# A Nanobody for a DUF2442 Domain-Containing Protein: Substitutions at a Mixed Surface

The site studied here sets a mixed chemical problem. Oily side chains lie beside charged ones, acids sit close to a base, and strands offer backbone groups as well as side chains. A binder has to cover the oily parts without leaving the charged parts unanswered.

The target is a DUF2442 domain-containing protein from Methylococcales, and the sequence shown may be one domain of it. The binder is a nanobody, a single antibody domain whose three variable loops (CDR1, CDR2 and CDR3) usually do most of the recognition.

Target sequence: MRTATTTETHQALGIIPSAPWRVLNIKIEPCHRLQVTFMDGSTGWVDLSQWLRSGRIDGSIFEALREEDFFRLAAVELGVITWPNGADLSPDAMYDALQQSAEWKPS

Starting binder sequence: EVQLVESGGGQVETGGSLRLSCQASGSIEIFEAFAWFRQRPGKEREFVATIDNEDGKTTYGSSVKGRFTISRDNAKSTVYLQMNSLKPEDTAVYYCYAPGSSSRSWGQGTQVTVSS

The two are predicted to dock like this:
Amino acid sequence: MRTATTTETHQALGIIPSAPWRVLNIKIEPCHRLQVTFMDGSTGWVDLSQWLRSGRIDGSIFEALREEDFFRLAAVELGVITWPNGADLSPDAMYDALQQSAEWKPS
Amino acid sequence: EVQLVESGGGQVETGGSLRLSCQASGSIEIFEAFAWFRQRPGKEREFVATIDNEDGKTTYGSSVKGRFTISRDNAKSTVYLQMNSLKPEDTAVYYCYAPGSSSRSWGQGTQVTVSS
Repeated sequence: MRTATTTETHQALGIIPSAPWRVLNIKIEPCHRLQVTFMDGSTGWVDLSQWLRSGRIDGSIFEALREEDFFRLAAVELGVITWPNGADLSPDAMYDALQQSAEWKPS
Repeated sequence: EVQLVESGGGQVETGGSLRLSCQASGSIEIFEAFAWFRQRPGKEREFVATIDNEDGKTTYGSSVKGRFTISRDNAKSTVYLQMNSLKPEDTAVYYCYAPGSSSRSWGQGTQVTVSS
């Protein structure tokens, strides 16, 4: 569920971004977690620990993210969370999930 | 926007040492970490070393651990990579990288060539 406070504050100020799902900034947390802020000011947490431990990503570009020291090298580029090896997270799927819950924990 | 400029590359014999520098155009304290990557001929860019800006923790790629040391000097806005006991397989373009909460920066790279 979308946080009503953040979205309503932007609407009350008359500022509604054209691409609210774009990532504004991130904060790296231990244990494969990220705090994400979107262009509309909404926030949430992303926990990739379960997905990264799964066998589904074996052999993929995401394998490197299992190492915490590599994971923490995430950055935002053009509204997208990216890692130095080219891995990225779809902002659309993440935004949609975080409008419904304070935390997104893909499996 | 912060720009990163590498220097200190060059040619050195096997067993030799080089120190690479990465000069930032602003304060490096605003970045969460700094890292060095390298790209060997015909290979993908690979991780070399990282230093955390808060606690100073360093981590190294397995092929360079024990031979390379990453460090920083905040007063000079500079990150270093000390490379000792160099091998021909260390020949690569070395890149400085700074992740950020809302942006990121790569340097243009500096060539290191280790001759046998």

Residues are numbered sequentially along each chain, so binder numbers do not follow an antibody scheme. On the target, Asp69, Phe70, Arg72 and Leu73 lie in a helix. Leu24, Asn25 and Ile26 belong to one strand stretch, Ala75, Val76 and Glu77 to another, and Ala74 and Pro84 to loops.

Structures and binding outcomes here are all computed, not measured, and may be mistaken. The reference is the best design so far: a variant predicted to bind better replaces it, and otherwise it stays. The starting binder is the first reference, and the model cannot place it on the target with confidence.

## P99L

Is complex formation with the target favoured or disfavoured by P99L, a substitution in the binder's CDR3?

Disfavoured, according to the prediction, so the reference keeps Pro99. Proline is a rigid residue that restricts the backbone, while leucine is flexible and oily. Neither version has a reliable modelled pose, so no contact can be credited or blamed. The loss may reflect a change in loop shape, but that is only an inference.

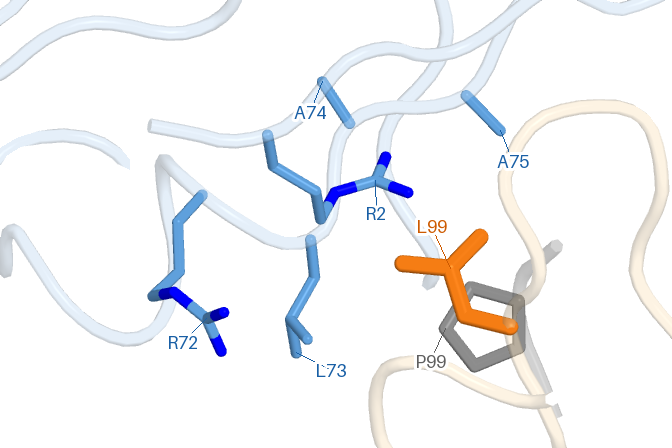
Close-up of P99L, with the old binder laid onto the new pose: old side chain gray, new one orange, and target residues Arg2, Arg72, Leu73, Ala74 and Ala75 blue. Here and below, any dashes link polar atoms that lie close in one sampled model; the discussion ignores those that don't recur across predictions.

## S101G/S103I

Say what S101G/S103I, a pair of substitutions in CDR3, does to the interaction with the target.

It is predicted to loosen the interaction, and both serines stay in the reference. The first substitution removes a small polar side chain and leaves a more flexible glycine. The second replaces another small polar side chain with a bulky, oily one. The two arrive together, so neither can be blamed alone, and with no dependable pose before or after, the contacts offer no explanation.

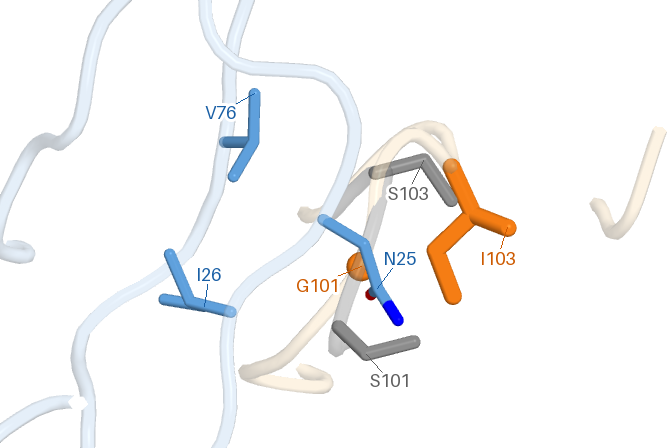
Close-up of S101G/S103I near target residues Asn25, Ile26 and Val76.

## S101F

I'm deciding whether to order the S101F variant of this binder. Is it expected to bind the target better or worse than the reference?

Worse; predicted binding drops, and Ser101 is retained. This substitution tests the same CDR3 position with a large aromatic ring in place of a small polar side chain. The pose is uncertain on both sides of the comparison, so what the ring meets on the target cannot be stated. One possible reading is that the loop has little room for such bulk here.

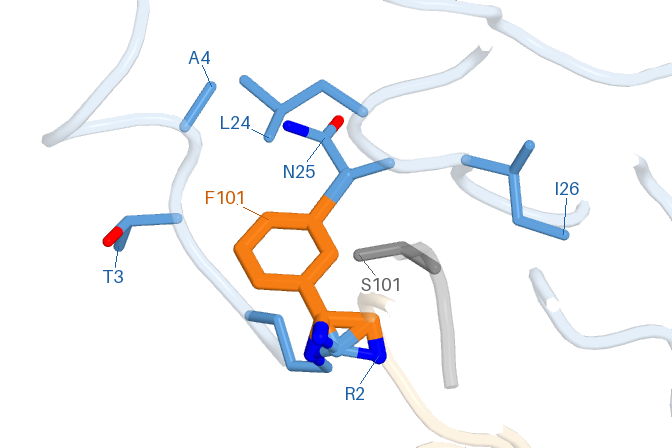
Close-up of S101F, with the old binder laid onto the new pose, near target residues Arg2, Thr3, Ala4, Leu24, Asn25 and Ile26.

## Y97M

Does the Y97M variant still hold onto the target as well as before?

No, it is predicted to hold on less well, so Tyr97 remains. Tyr97 lies at the start of CDR3. Methionine is also fairly large and oily, but it lacks the aromatic ring and the hydroxyl group. Losing one or both may matter, though the model gives no trustworthy contacts for either side chain and cannot settle the point.

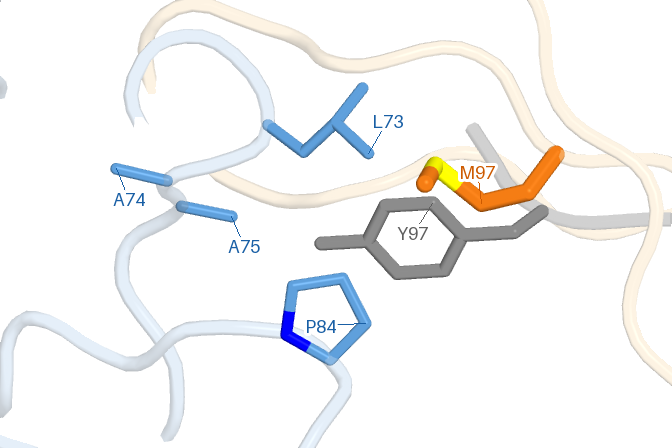
Close-up of Y97M near target residues Leu73, Ala74, Ala75 and Pro84.

## D52F/K57R

Is the effect of D52F/K57R, two substitutions in CDR2, on affinity positive, negative, or null?

Positive, and by a large predicted margin. Both substitutions are carried forward. The complex now has a pose that can be read: binder Phe52 packs against target Asp69 and Arg72, and binder Arg57 forms a salt bridge with Asp69. Arg57 also lies near Arg72, which has the same charge, so its position has a cost as well as a benefit.

Removing an acid at position 52 may help by taking a negative charge away from Asp69, while the ring adds packing surface. Lysine and arginine are both positively charged, so K57R preserves the charge. How much each substitution contributes is unknown, because they are tested together.

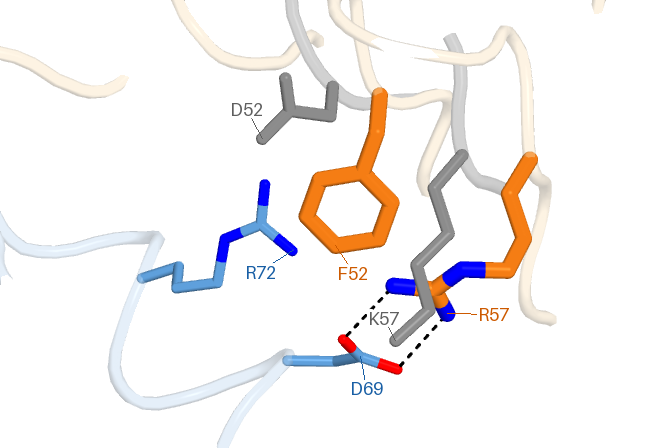
Close-up of D52F/K57R near target residues Asp69 and Arg72.

## Y97S/S101N

Classify the effect of Y97S/S101N, both in CDR3, on binding to the target as increased, decreased, or unchanged.

Decreased, with a large predicted loss; the reference is unchanged. In the reference, the Tyr97 side chain hydrogen-bonds to the backbone of target Leu73 and packs against Leu73 and Pro84. Ser101 packs against target Asn25. In the variant, neither position has a contact that can be trusted.

Serine has a hydroxyl but is far smaller than tyrosine, so it probably cannot cover the same oily surface. S101N changes at the same time, however, and its share of the loss is not isolated.

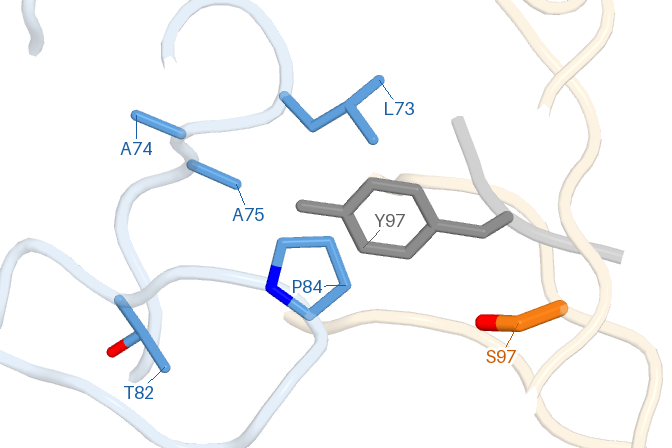
Close-up of Y97S near target residues Leu73, Ala74, Ala75, Thr82 and Pro84.

## F52Y/S105G

Is complex formation with the target favoured or disfavoured by F52Y/S105G, which pairs a CDR2 substitution with one in CDR3?

Strongly disfavoured, in the model's estimate, and neither substitution is kept. Phe52 packs against target Asp69 and Arg72 in the reference, while Ser105 makes a hydrogen bond to target Glu77. The variant has no confidently modelled contacts at either position.

Tyrosine retains the aromatic ring and adds a polar hydroxyl, whereas glycine has no side chain with which to answer Glu77. The missing polar partner is a plausible part of the loss, but the pair leaves the effect of F52Y itself unresolved.

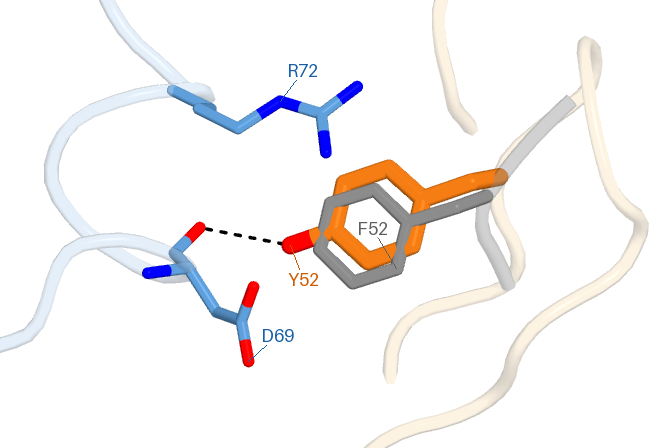
Close-up of F52Y near target residues Asp69 and Arg72.

## Y97W

Say what Y97W does to the interaction with the target.

It is predicted to loosen it greatly, and Tyr97 stays. Tryptophan is aromatic and larger than tyrosine, yet the reference's hydrogen bond to the Leu73 backbone and its packing on Leu73 and Pro84 are not recovered in any reliable pose.

Methionine, serine and tryptophan have now all been tried here, the serine alongside another substitution. None combines tyrosine's size with its hydroxyl, and that combination may be what this spot requires.

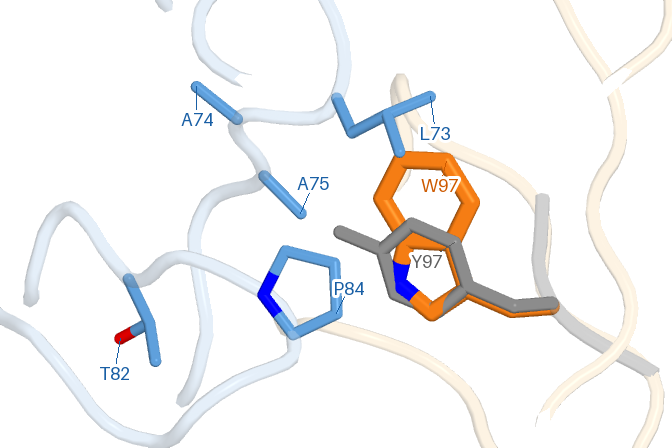
Close-up of Y97W, with the variant laid onto the earlier design's pose, near target residues Leu73, Ala74, Ala75, Thr82 and Pro84.

## G56D/G100T

I'm deciding whether to order the G56D/G100T variant, with one substitution in CDR2 and one in CDR3. Is it expected to bind the target better or worse than the reference?

Better; predicted binding improves, and both substitutions enter the reference. Position 56 has no steady target contact as glycine or as aspartate. At position 100, glycine's backbone hydrogen bonds with the backbones of target Ala74 and Val76 disappear, and Thr100 makes only slight contact with Ala74 and Ala75.

Elsewhere in CDR3, Pro99 now packs against Ala75 and Ser102 against Asn25. These gains may outweigh the lost backbone bonds. The contacts do not show which substitution brings the improvement.

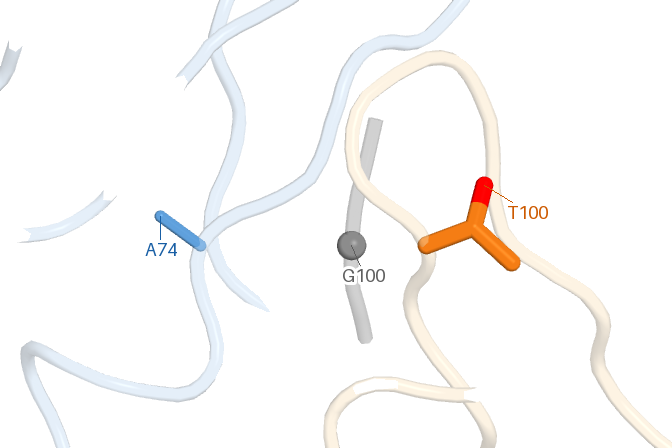
Close-up of G100T near target residue Ala74.

## E54Y

Does the E54Y variant, altered in CDR2, still hold onto the target as well as before?

No, the prediction is that it holds on less well, so Glu54 remains. In the reference, Glu54 forms a salt bridge with target Arg72. Tyr54 still packs against that arginine, but it has no negative charge to pair with it. The likely lesson is that contact alone does not replace charge pairing at this position.

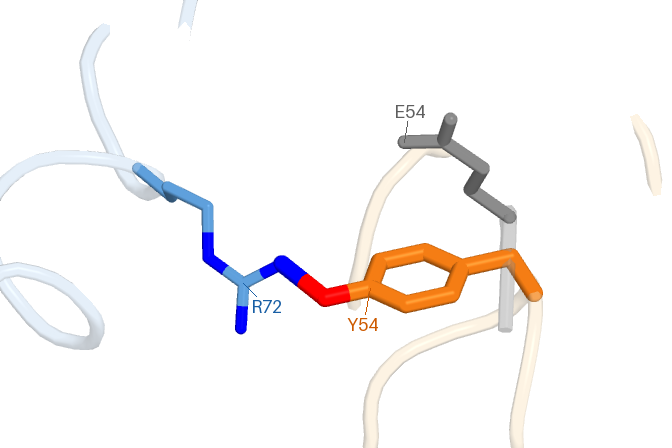
Close-up of E54Y near target residue Arg72.

## S101L

Is the effect of S101L on affinity positive, negative, or null?

Negative, by prediction, and Ser101 is kept. The contacts do not account for this result: the binder's backbone at position 101 hydrogen-bonds with the backbone of target Ile26 both before and after. What changes is the side chain, from small and polar to larger and oily. That bulk may carry a cost the listed contacts do not capture.

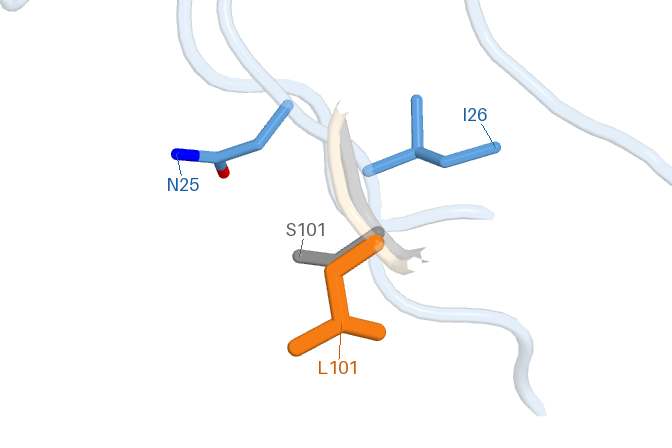
Close-up of S101L near target residues Asn25 and Ile26.

## S101L/S102I

Classify the effect of S101L/S102I, neighbouring substitutions in CDR3, on binding to the target as increased, decreased, or unchanged.

Decreased, and by a large predicted amount; both serines stay. The backbone hydrogen bond between position 101 and target Ile26 is gone. Leu101 instead makes only slight contact with Leu24, Asn25, Ile26 and Val76. Ile102 packs against Asn25, just as Ser102 does in the reference.

S101L alone keeps the backbone bond and has a smaller predicted loss. Adding S102I therefore seems to worsen matters, perhaps because two bulky, oily neighbours disturb the strand pairing.

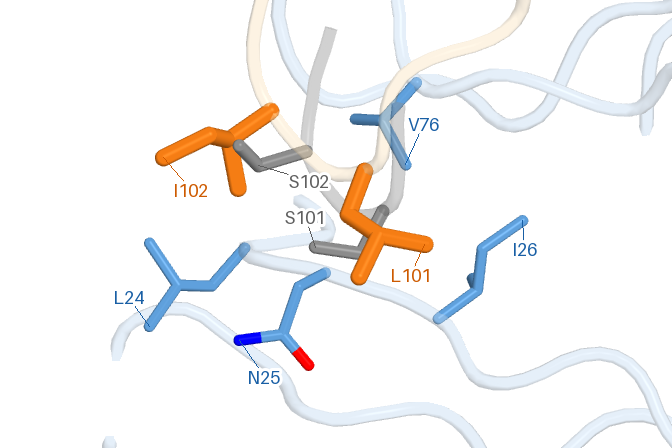
Close-up of S101L/S102I near target residues Leu24, Asn25, Ile26 and Val76.

## A35P/T59N

Is complex formation with the target favoured or disfavoured by A35P/T59N, which alters CDR1 and CDR2?

Strongly disfavoured, on the computed ranking, so Ala35 and Thr59 remain. The local contacts would suggest otherwise. Pro35 packs against target Leu73, where Ala35 makes only slight contact, and Asn59 adds a hydrogen bond to Asp69 while retaining the packing that Thr59 has.

The visible cost lies elsewhere: Tyr97 loses its hydrogen bond to the Leu73 backbone. That loss may explain part of the result, but the responsibility of each substitution cannot be separated.

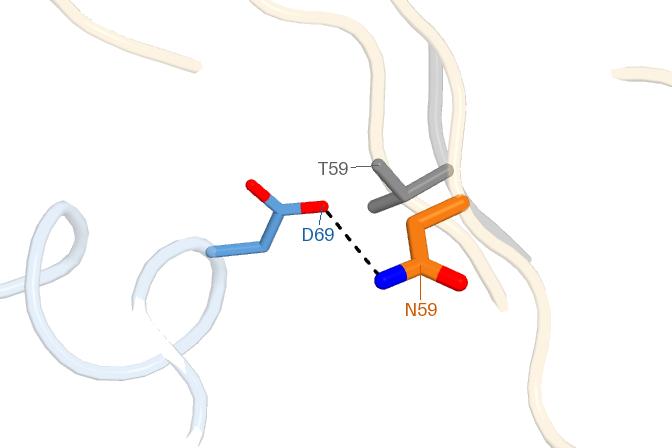
Close-up of T59N near target residue Asp69.

## F52L

Say what F52L does to the interaction with the target.

It is predicted to loosen the interaction, and Phe52 is retained. Leu52 still packs against target Arg72 but no longer against Asp69. Other contacts appear: Ala35 packs on Leu73, Phe47 packs on Phe70, and Thr59 hydrogen-bonds to Asp69.

Those additions evidently do not offset the loss in the prediction. Leucine is oily but smaller than phenylalanine and has no aromatic ring, so it probably offers less surface to the charged pair.

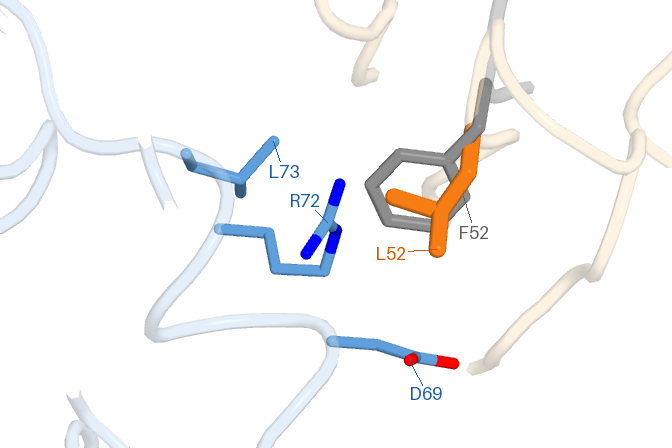
Close-up of F52L near target residues Asp69, Arg72 and Leu73.

## T58I

I'm deciding whether to order the T58I variant, altered in CDR2. Is it expected to bind the target better or worse than the reference?

Better; binding is predicted to improve, and Ile58 is carried forward. Position 58 has no steady contact with the target before or after, so any benefit must be indirect. Around it, Ala35 and Phe52 now pack against target Leu73, and Arg57 packs against Asp69.

Isoleucine is bulkier and oilier than threonine and may support neighbouring residues, but the contacts do not establish how.

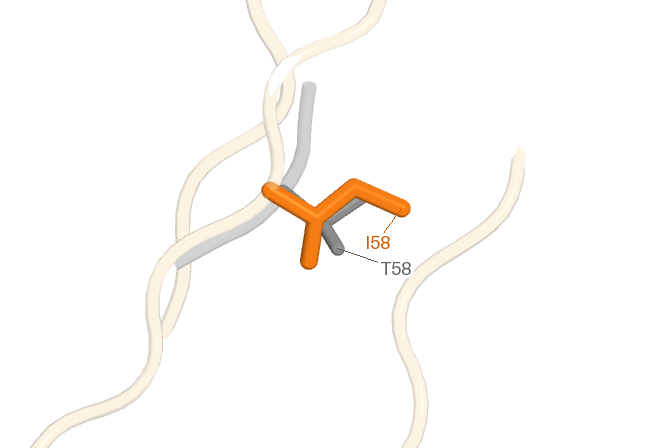
Close-up of T58I, with no target residue close enough to be drawn.

## E29L

Does the E29L variant, altered in CDR1, still hold onto the target as well as before?

Yes, just as well, in the prediction. With no gain to justify a switch, the reference keeps Glu29. The substitution exchanges a negative charge for an oily side chain, yet neither residue has a steady target contact. An effect close to nothing fits a position away from the interface.

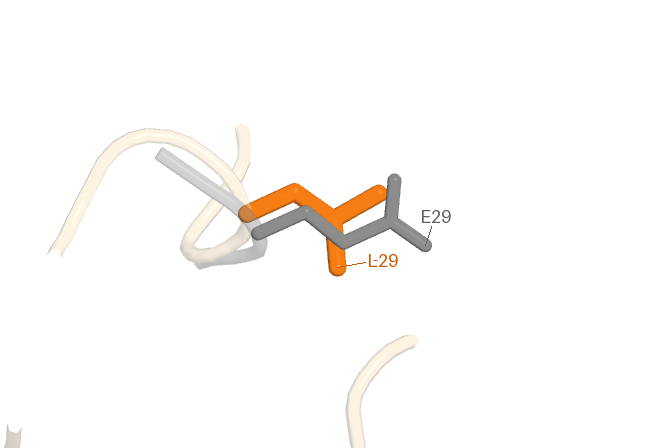
Close-up of E29L, with no target residue close enough to be drawn.

## I28L

Is the effect of I28L on affinity positive, negative, or null?

Null, as far as the prediction can tell, and Ile28 stays. This CDR1 position also lacks steady contact with the target in either version. Isoleucine and leucine are similar in size and equally uncharged, so little change is unsurprising.

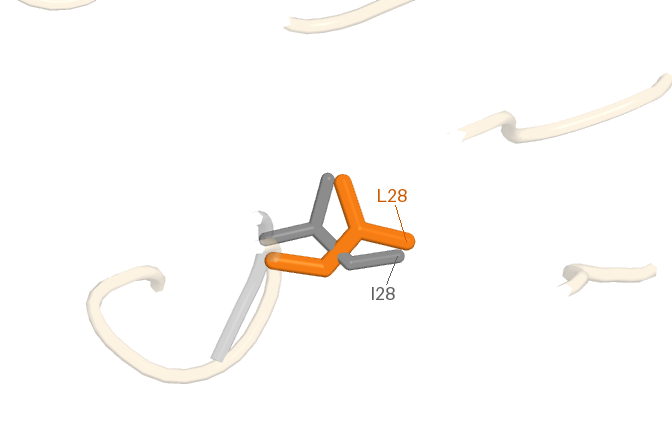
Close-up of I28L, with no target residue close enough to be drawn.

## T59I/R104Y

Classify the effect of T59I/R104Y, which joins a CDR2 substitution to one in CDR3, on binding to the target as increased, decreased, or unchanged.

Decreased, with a large predicted loss, so Thr59 and Arg104 remain. Thr59 hydrogen-bonds to target Asp69, whereas Ile59 only packs against it. Arg104 packs on Ala75 and Glu77 and forms a salt bridge with Glu77. Tyr104 packs on Ala75, Val76 and Glu77 and makes a hydrogen bond to Glu77, but carries no positive charge.

Both substitutions weaken the polar answer to an acid on the target, which may explain the loss. Their separate contributions remain unknown.

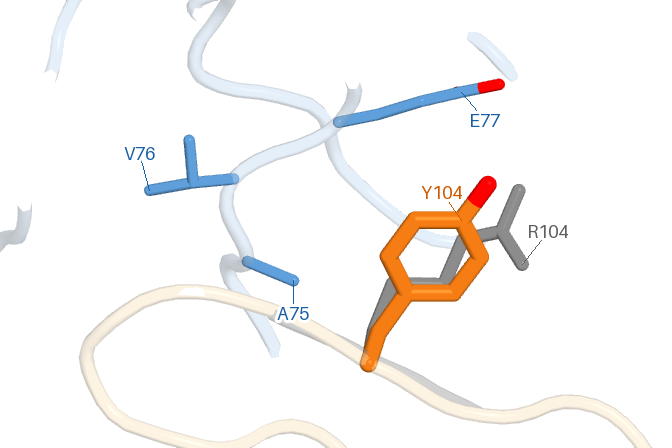
Close-up of R104Y near target residues Ala75, Val76 and Glu77.

## The Resulting Design

The best design overall is the T58I variant, which carries D52F, G56D, K57R, T58I and G100T relative to the starting binder. It is predicted to bind far better than the start, and its modelled interface is confident.

Final binder sequence: EVQLVESGGGQVETGGSLRLSCQASGSIEIFEAFAWFRQRPGKEREFVATIFNEDDRITYGSSVKGRFTISRDNAKSTVYLQMNSLKPEDTAVYYCYAPTSSSRSWGQGTQVTVSS

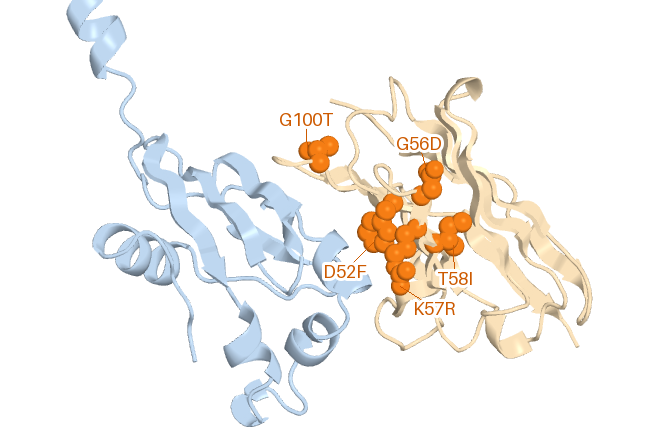
The whole final complex, with the target pale blue, the binder pale orange, and the side chains that differ from the start shown as orange spheres.

## What This Target Wants from a Binder

The predictions favor a binder that meets the target's charges with opposite charges and covers the oily surface between them. In CDR2, Phe52 suits the area around Asp69, Arg72 and Leu73. Leucine is predicted to be weaker there, while tyrosine has been tested only alongside S105G. Arg57 pairs with Asp69, and Thr59 adds a hydrogen bond to the same acid.

Arg72 calls for a negative charge. Glu54 supplies it in an earlier pose and Asp55 in the final one, so keeping acids in this stretch is sensible. At the other end of the site, Arg104 answers Glu77. The warning against losing its charge is tentative, because R104Y comes with T59I.

Position 97 favors tyrosine, which packs on Leu73 and Pro84 and hydrogen-bonds to the Leu73 backbone. Every replacement tried there is predicted to be worse. The framework residues Phe37 and Trp106 add aromatic packing in the same region, though neither has been varied.

Position 101 favors a small serine, with its backbone paired to that of Ile26. Leucine and phenylalanine are each predicted to weaken binding on their own, and glycine and asparagine do no better in combinations. Ser102 packs on Asn25, and adding bulk at both serines looks especially unfavorable.

Contact lists are not the whole story. Ile58 appears to help without touching the target, and A35P/T59N is predicted to bind far less well despite its new local contacts. The predictions favor preserving Tyr97, the charge pairs and the compact serines before seeking extra contacts elsewhere.